The binder covered a patch of heat shock protein 15 made of several β-strands, their adjoining loops and the start of a helix, where small and hydrophobic residues lay among charged ones. All structures were computed, and every statement about binding rests on a prediction for the interface, with nothing measured.

The target sequence: MRIDRWLWCARFFKSRSAAAEAVRGGHVRVNGQRVKPAHAVKIGDALRCTYAHGNERDVAIVGLPKRRGPPAEAAACYVESAESIERRRRAAEERSARTSFAPPTSGRPDKRTRRLLLKARQRGPLSEP

The starting minibinder, of 73 residues: HFEMLSGKLVPLFREGRRRSMAYIAEYRRGGEERVAYVEAVVDDRIRFNRFSPDAPPAVIEELKRRFRERFRQ

Predicted complex (target, then binder):
Amino acid sequence: MRIDRWLWCARFFKSRSAAAEAVRGGHVRVNGQRVKPAHAVKIGDALRCTYAHGNERDVAIVGLPKRRGPPAEAAACYVESAESIERRRRAAEERSARTSFAPPTSGRPDKRTRRLLLKARQRGPLSEP
Amino acid sequence: HFEMLSGKLVPLFREGRRRSMAYIAEYRRGGEERVAYVEAVVDDRIRFNRFSPDAPPAVIEELKRRFRERFRQ
Repeated sequence: MRIDRWLWCARFFKSRSAAAEAVRGGHVRVNGQRVKPAHAVKIGDALRCTYAHGNERDVAIVGLPKRRGPPAEAAACYVESAESIERRRRAAEERSARTSFAPPTSGRPDKRTRRLLLKARQRGPLSEP
Repeated sequence: HFEMLSGKLVPLFREGRRRSMAYIAEYRRGGEERVAYVEAVVDDRIRFNRFSPDAPPAVIEELKRRFRERFRQ
């Protein structure tokens, strides 16, 4: 099974082309090595995935999904280290704590609207979300 | 009531002396082949955190035994 398909079926990426781009870009390593999107994976392979925002996930393959199913099916195909999960969770909580001191609103802008607002504000060299 | 077929110790994460590892194995039960795992954090001790939810307890205990055996060499 190709790694780009596996990553998509396991819900690491929202599309197969996004998975293939991440593999080509060196953001996915198999057993410590860069691979091509067509690389065949097997049960027991160790994956390291680097996402946007610098988040990393360390997982081992324990299943080869035949389709991109619901999240529970996807989660059954890998095991993530407890430490990797905890580090990601802590980092996300720190980001949320910084941004969530403002009360949540029911009218939170969608991704497109937020991008337009950020663009209008950030004509200078600065910024982070 | 089960037969272990194969197994492999897989490193998942290392930070200094602390390691996260999984033992991943194939076993046969009722004529069907299945996959099970255990995951542990290792520093001065082995602490098992996660297990295949659908595997019989006897399979999980055998995976823990094999984890310890392979880790100590």

The binder presented a four-stranded sheet to this patch. Each trial made one mutation in the running best, initially the starting design.

Trial 1 changed L to V at position 12, in the binder's first strand, where leucine rested on the target's V59, A60 and S81. Predicted binding fell sharply. The complex could no longer be modelled reliably, perhaps because the shorter valine could not fill the same space.

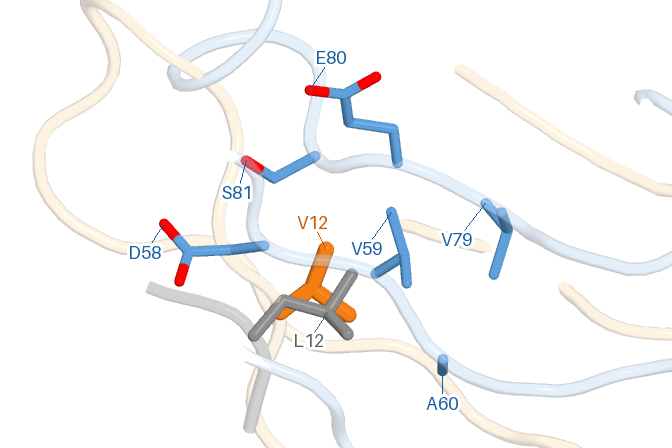
L to V at position 12 near target V59, A60 and S81, with the old side chain gray, the new one orange and target residues blue. Only one of the repeated predictions is pictured each time, with dashes for its possible hydrogen bonds; only those that persist from model to model count as bonds in the text.

Trial 2 altered the binder by F to R at position 51, a fourth-strand site with no lasting target contact. The predicted grip tightened, and the mutation was kept. Arginine made no lasting contact either, so the interface did not explain the gain.

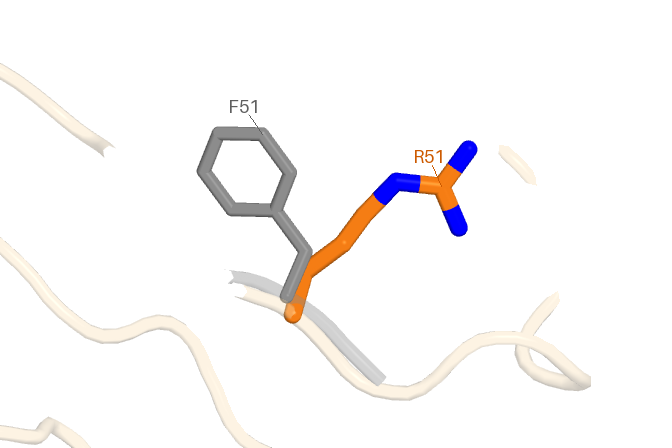
F to R at position 51, with no target residue near enough to draw.

Trial 3 put F to L at position 71, in the binder's helix, where phenylalanine had no steady partner on the target. The target was predicted to be held more tightly, and this became the running best. Leucine also lacked a partner; an effect on the binder's own packing was possible but unproven.

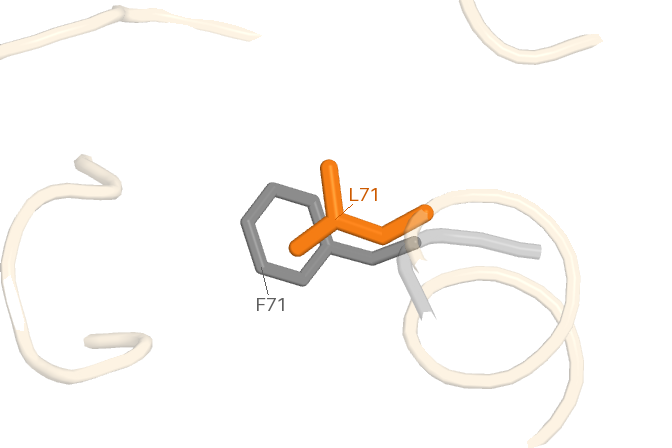
F to L at position 71, with no target residue in drawing range.

Trial 4 was N to F at position 49, in the fourth strand, where asparagine grazed the target's A82. Relative to the running best, predicted binding was essentially unchanged. The ring settled against A82, while binder R50 traded packing on target I85 for a hydrogen bond to the backbone of E80. The added contact brought no net benefit, and asparagine stayed.

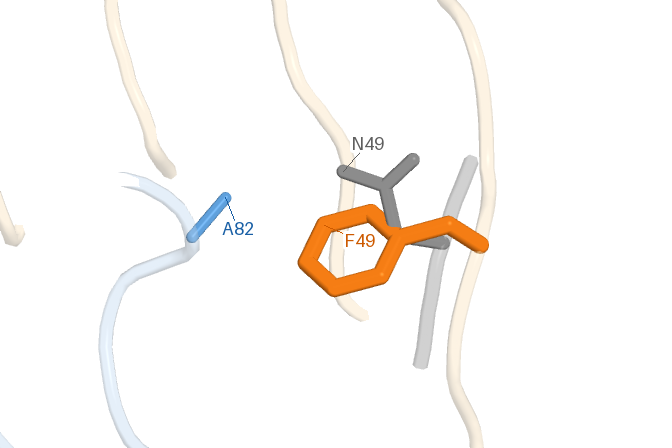
N to F at position 49, beside target A82.

Trial 5 made L to P at position 12, removing the leucine that lay on target V59, A60 and S81. Computed binding dropped steeply, and no dependable pose emerged. Proline is short and lacks a backbone NH, so it may have disturbed the strand as well as the packing.

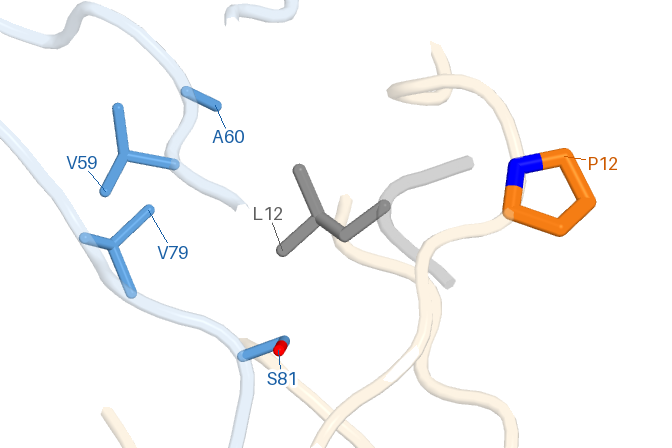
L to P at position 12, with target V59, A60, V79 and S81.

In trial 6, L to N at position 12 replaced the same leucine, with the same partners. The predicted grip loosened greatly, and the binder's placement became uncertain. Asparagine resembles leucine in outline, but its polar amide probably suited the target's V59 and A60 poorly.

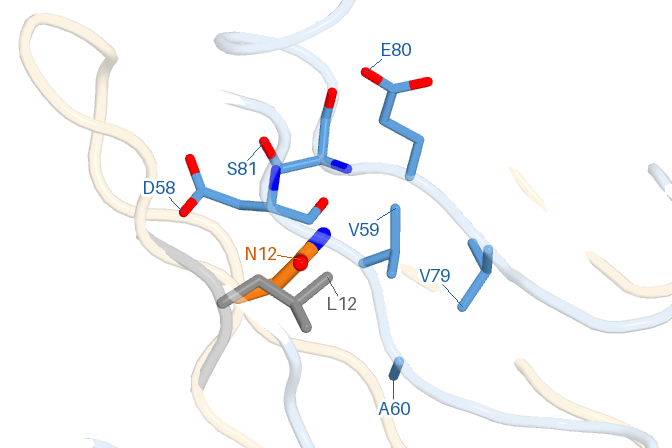
L to N at position 12, facing target V59, A60 and S81.

Trial 7 tried L to T at position 12, again where leucine met target V59, A60 and S81. The target was predicted to be held far more weakly. Threonine only brushed D58, V59, A60, V79 and S81. Contacts gained elsewhere, including a hydrogen bond from binder S20 to target E83, did not compensate. Like valine, threonine seemed too short.

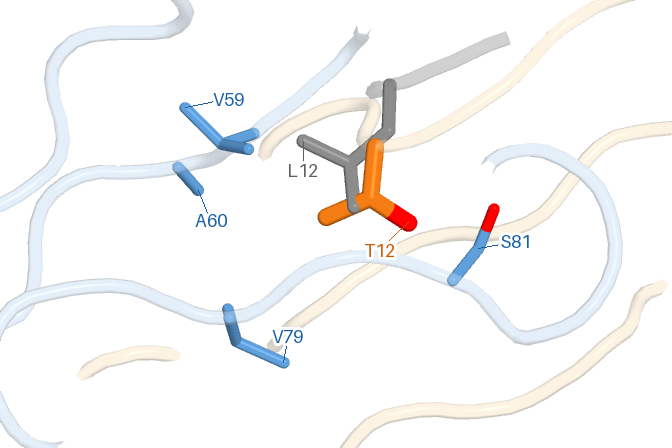
L to T at position 12, near target V59, A60, V79 and S81.

Trial 8 was E to Y at position 39, in the third strand, where glutamate then leaned on target V79. Predicted binding improved, and tyrosine was carried forward. It packed against S81 and A82 and hydrogen-bonded to the backbone of A82. Binder S20 and R50 gained hydrogen bonds to target E83 and the E80 backbone, although binder L12 lost touch with S81, and R50 with I85. The ring plausibly supplied reach and packing surface while removing a negative charge from an acidic neighbourhood.

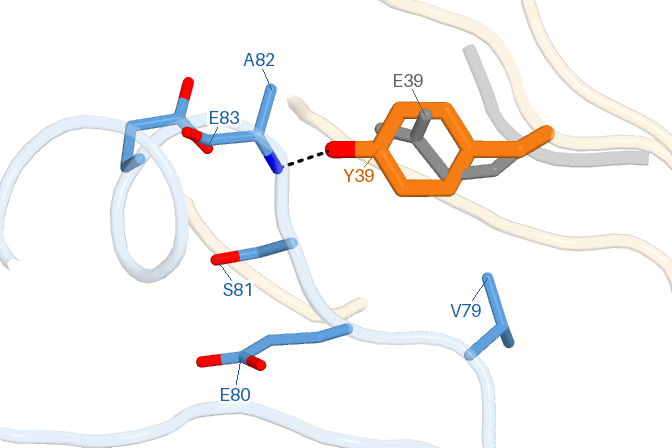
E to Y at position 39, with target V79 through E83.

Trial 9 changed V to I at position 35, a third-strand residue lying against target I43 and V62. Predicted binding stayed about level. Isoleucine touched the same pair, so its extra carbon apparently added little, and valine was retained.

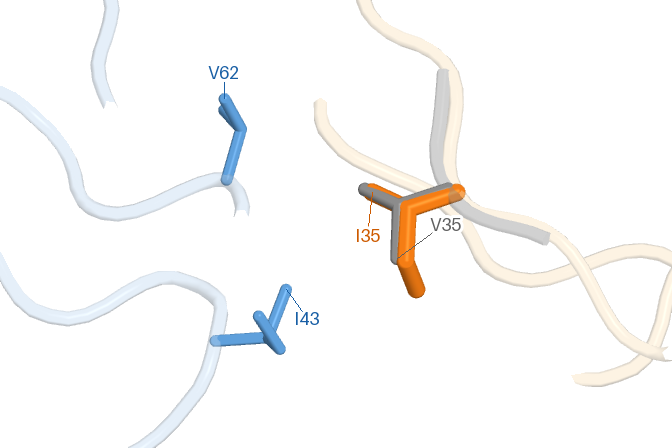
V to I at position 35, against target I43 and V62.

Trial 10 altered the first strand by V to S at position 10, where valine covered target G44 and A46. The modelled grip remained much as it was. Serine hydrogen-bonded to the backbone of G44, binder K8 gained a salt bridge with target D45, and binder L12 regained S81. These gains may have offset the lost valine packing, but the mutation was not kept.

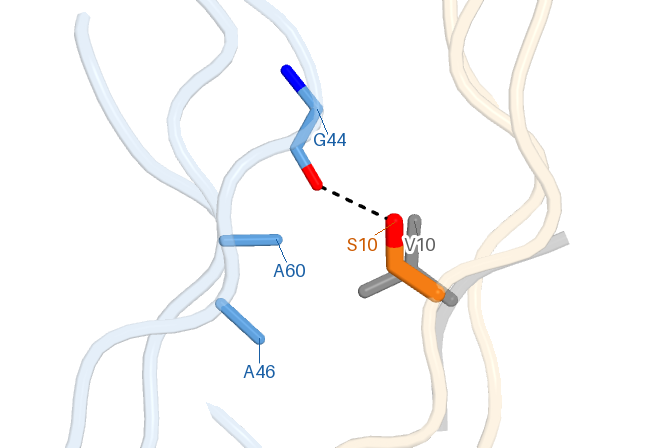
V to S at position 10, near target G44, A46 and A60.

Trial 11 introduced I to R at position 24, in the second strand, where isoleucine pressed on target V62. The predicted hold was much weaker, and no trustworthy complex was obtained. A long, charged side chain was probably hard to accommodate against this hydrophobic spot.

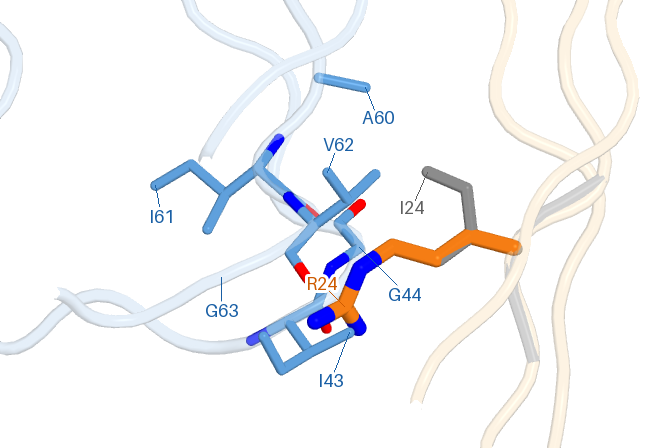
I to R at position 24, with target I43, A60 and V62.

Trial 12 was A to Y at position 22, also in the second strand, where alanine just reached target V79. Predicted binding deteriorated badly. Tyrosine packed on A60, while binder R18 lost its salt bridge with target E83. The ring likely needed more room than the site offered and shifted the binder.

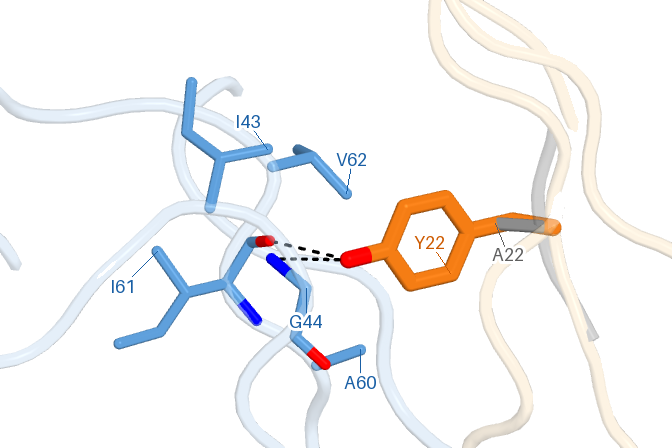
A to Y at position 22, near target A60, I61 and V62.

Trial 13 made L to R at position 12, where leucine now rested on target V59 and A60. Computed binding went down sharply, leaving no credible pose. Arginine had ample length, but presumably brought charge to a site that favored a nonpolar group.

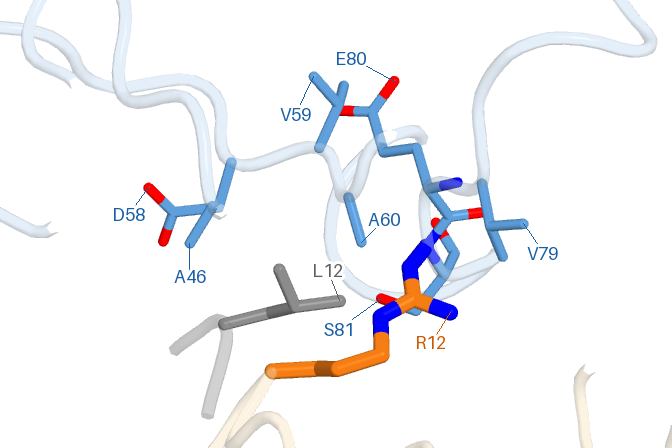
L to R at position 12, among target D58, V59, A60 and E80.

Trial 14 altered the third strand by Y to F at position 37, whose ring lay on target V62 and V79. The predicted grip scarcely changed. Phenylalanine kept both contacts, suggesting that the hydroxyl was dispensable. The running best retained tyrosine.

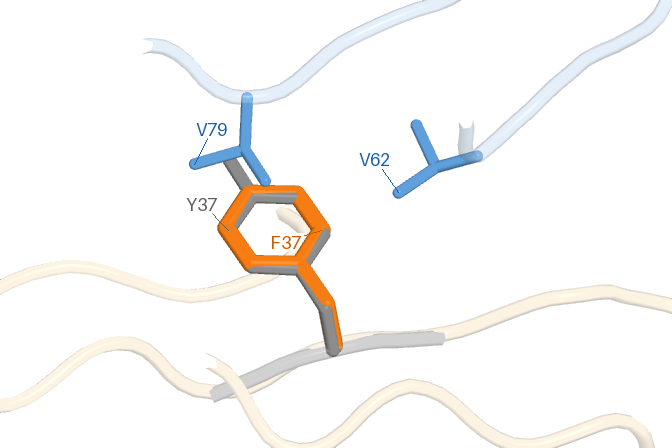
Y to F at position 37, over target V62 and V79.

Trial 15 tried P to K at position 11, where the first-strand proline skimmed target A46. The target was predicted to be held about equally tightly. Lysine made similarly faint contact, so this side chain probably contributed little to the interface, and proline stayed.

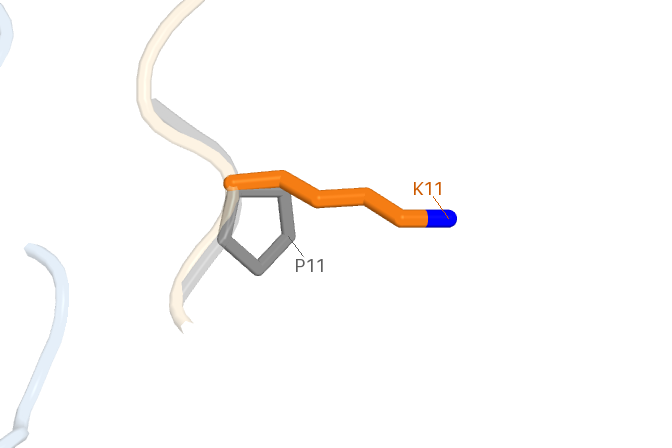
P to K at position 11, with no target residue close enough to show.

Trial 16 was I to L at position 24, replacing the isoleucine on target V62. Relative to the running best, predicted binding declined. Leucine touched both A60 and V62, so a wider footprint did not mean a better fit. Its loss was smaller than arginine's, suggesting that both nonpolar character and isoleucine's strand-favoring, β-branched shape mattered.

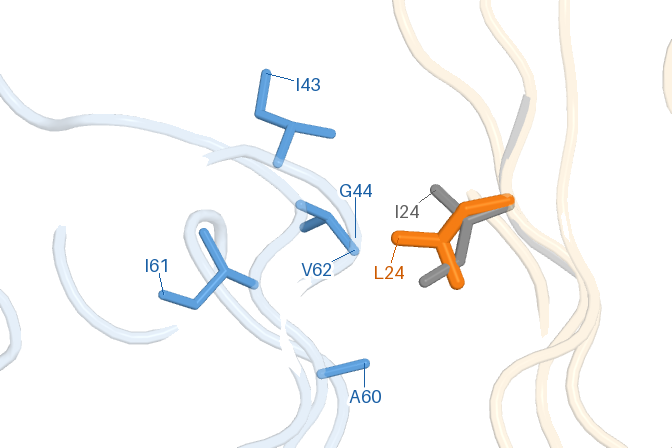
I to L at position 24, beside target A60 and V62.

Trial 17 changed V to L at position 10, where valine sat on target G44 and A46. Predicted binding fell a long way. Leucine lay on A46 and A60 instead, and binder L12 lost its contact with target V59. Since serine had been tolerated, the likely problem was bulk that displaced this important neighbour.

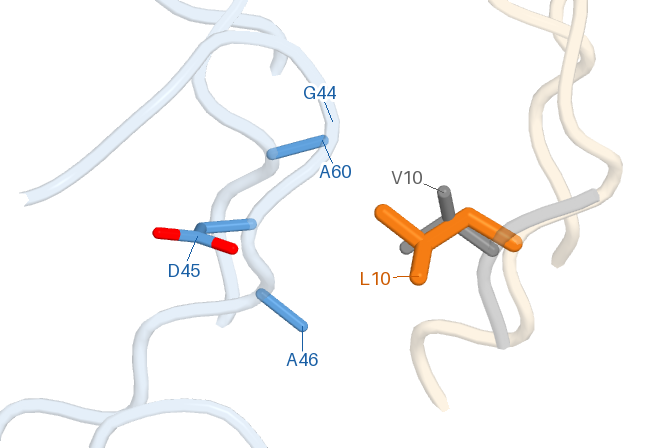
V to L at position 10, with target G44, D45, A46 and A60.

Trial 18 altered the fourth strand by R to H at position 50, where arginine hydrogen-bonded to the backbone of target E80. The computed grip was about the same. Histidine only grazed V79 and E80, so that bond appeared inessential. Arginine remained in place.

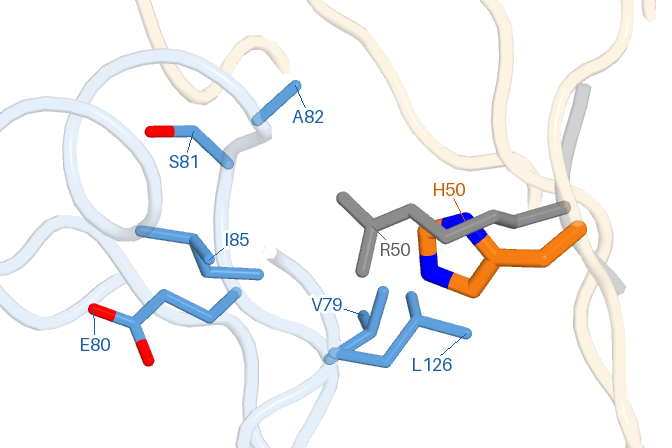
R to H at position 50, near target V79, E80 and I85.

Trial 19 introduced F to Y at position 13, a first-strand ring lying against target E83. The predicted hold was roughly equal. Tyrosine packed on E83 too, with no evident use for its hydroxyl, and was not adopted.

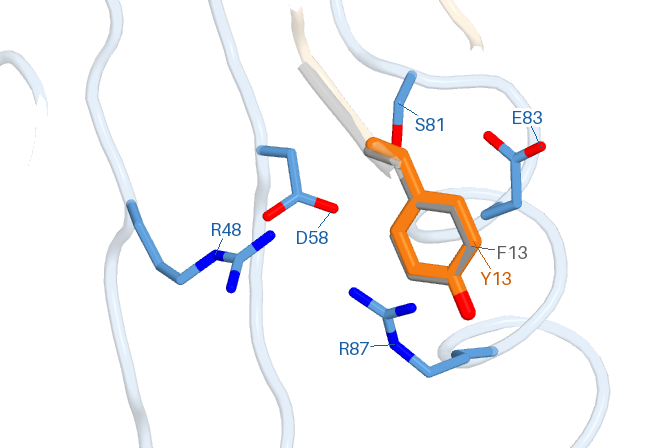
F to Y at position 13, with target S81, E83 and R87.

The best design overall came from trial 8 and combined F to R at position 51, F to L at position 71 and E to Y at position 39. It was predicted to bind far better than the start, with a confidently modelled interface.

Its sequence: HFEMLSGKLVPLFREGRRRSMAYIAEYRRGGEERVAYVYAVVDDRIRFNRRSPDAPPAVIEELKRRFRERLRQ

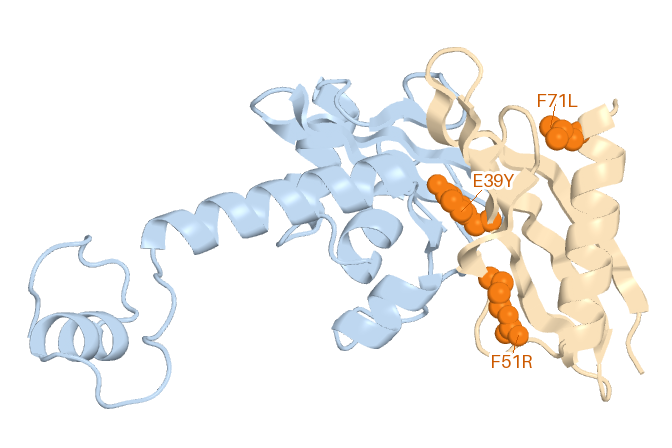
The final complex, with the target pale blue, the binder pale orange and side chains differing from the start as orange spheres.

For this target, the predictions favored closely fitted nonpolar side chains over V59, A60 and V62. Binder position 12 needed leucine, with every shorter, polar or charged substitute faring far worse, and position 24 preferred isoleucine. Around them, valine or isoleucine served at 35, and either tested aromatic ring at 37 and 13. Tyrosine at 39 was favored for reaching target S81 and A82. Binder R18 and S20 supplied polar contacts to target E83, though neither was mutated. Arginine at 51 and leucine at 71 helped for reasons the contacts left open, while 11, 49 and 50 tolerated the substitutions tried. The changes to avoid were added bulk at 10 or 22, charge at 12 or 24, and giving up leucine at 12.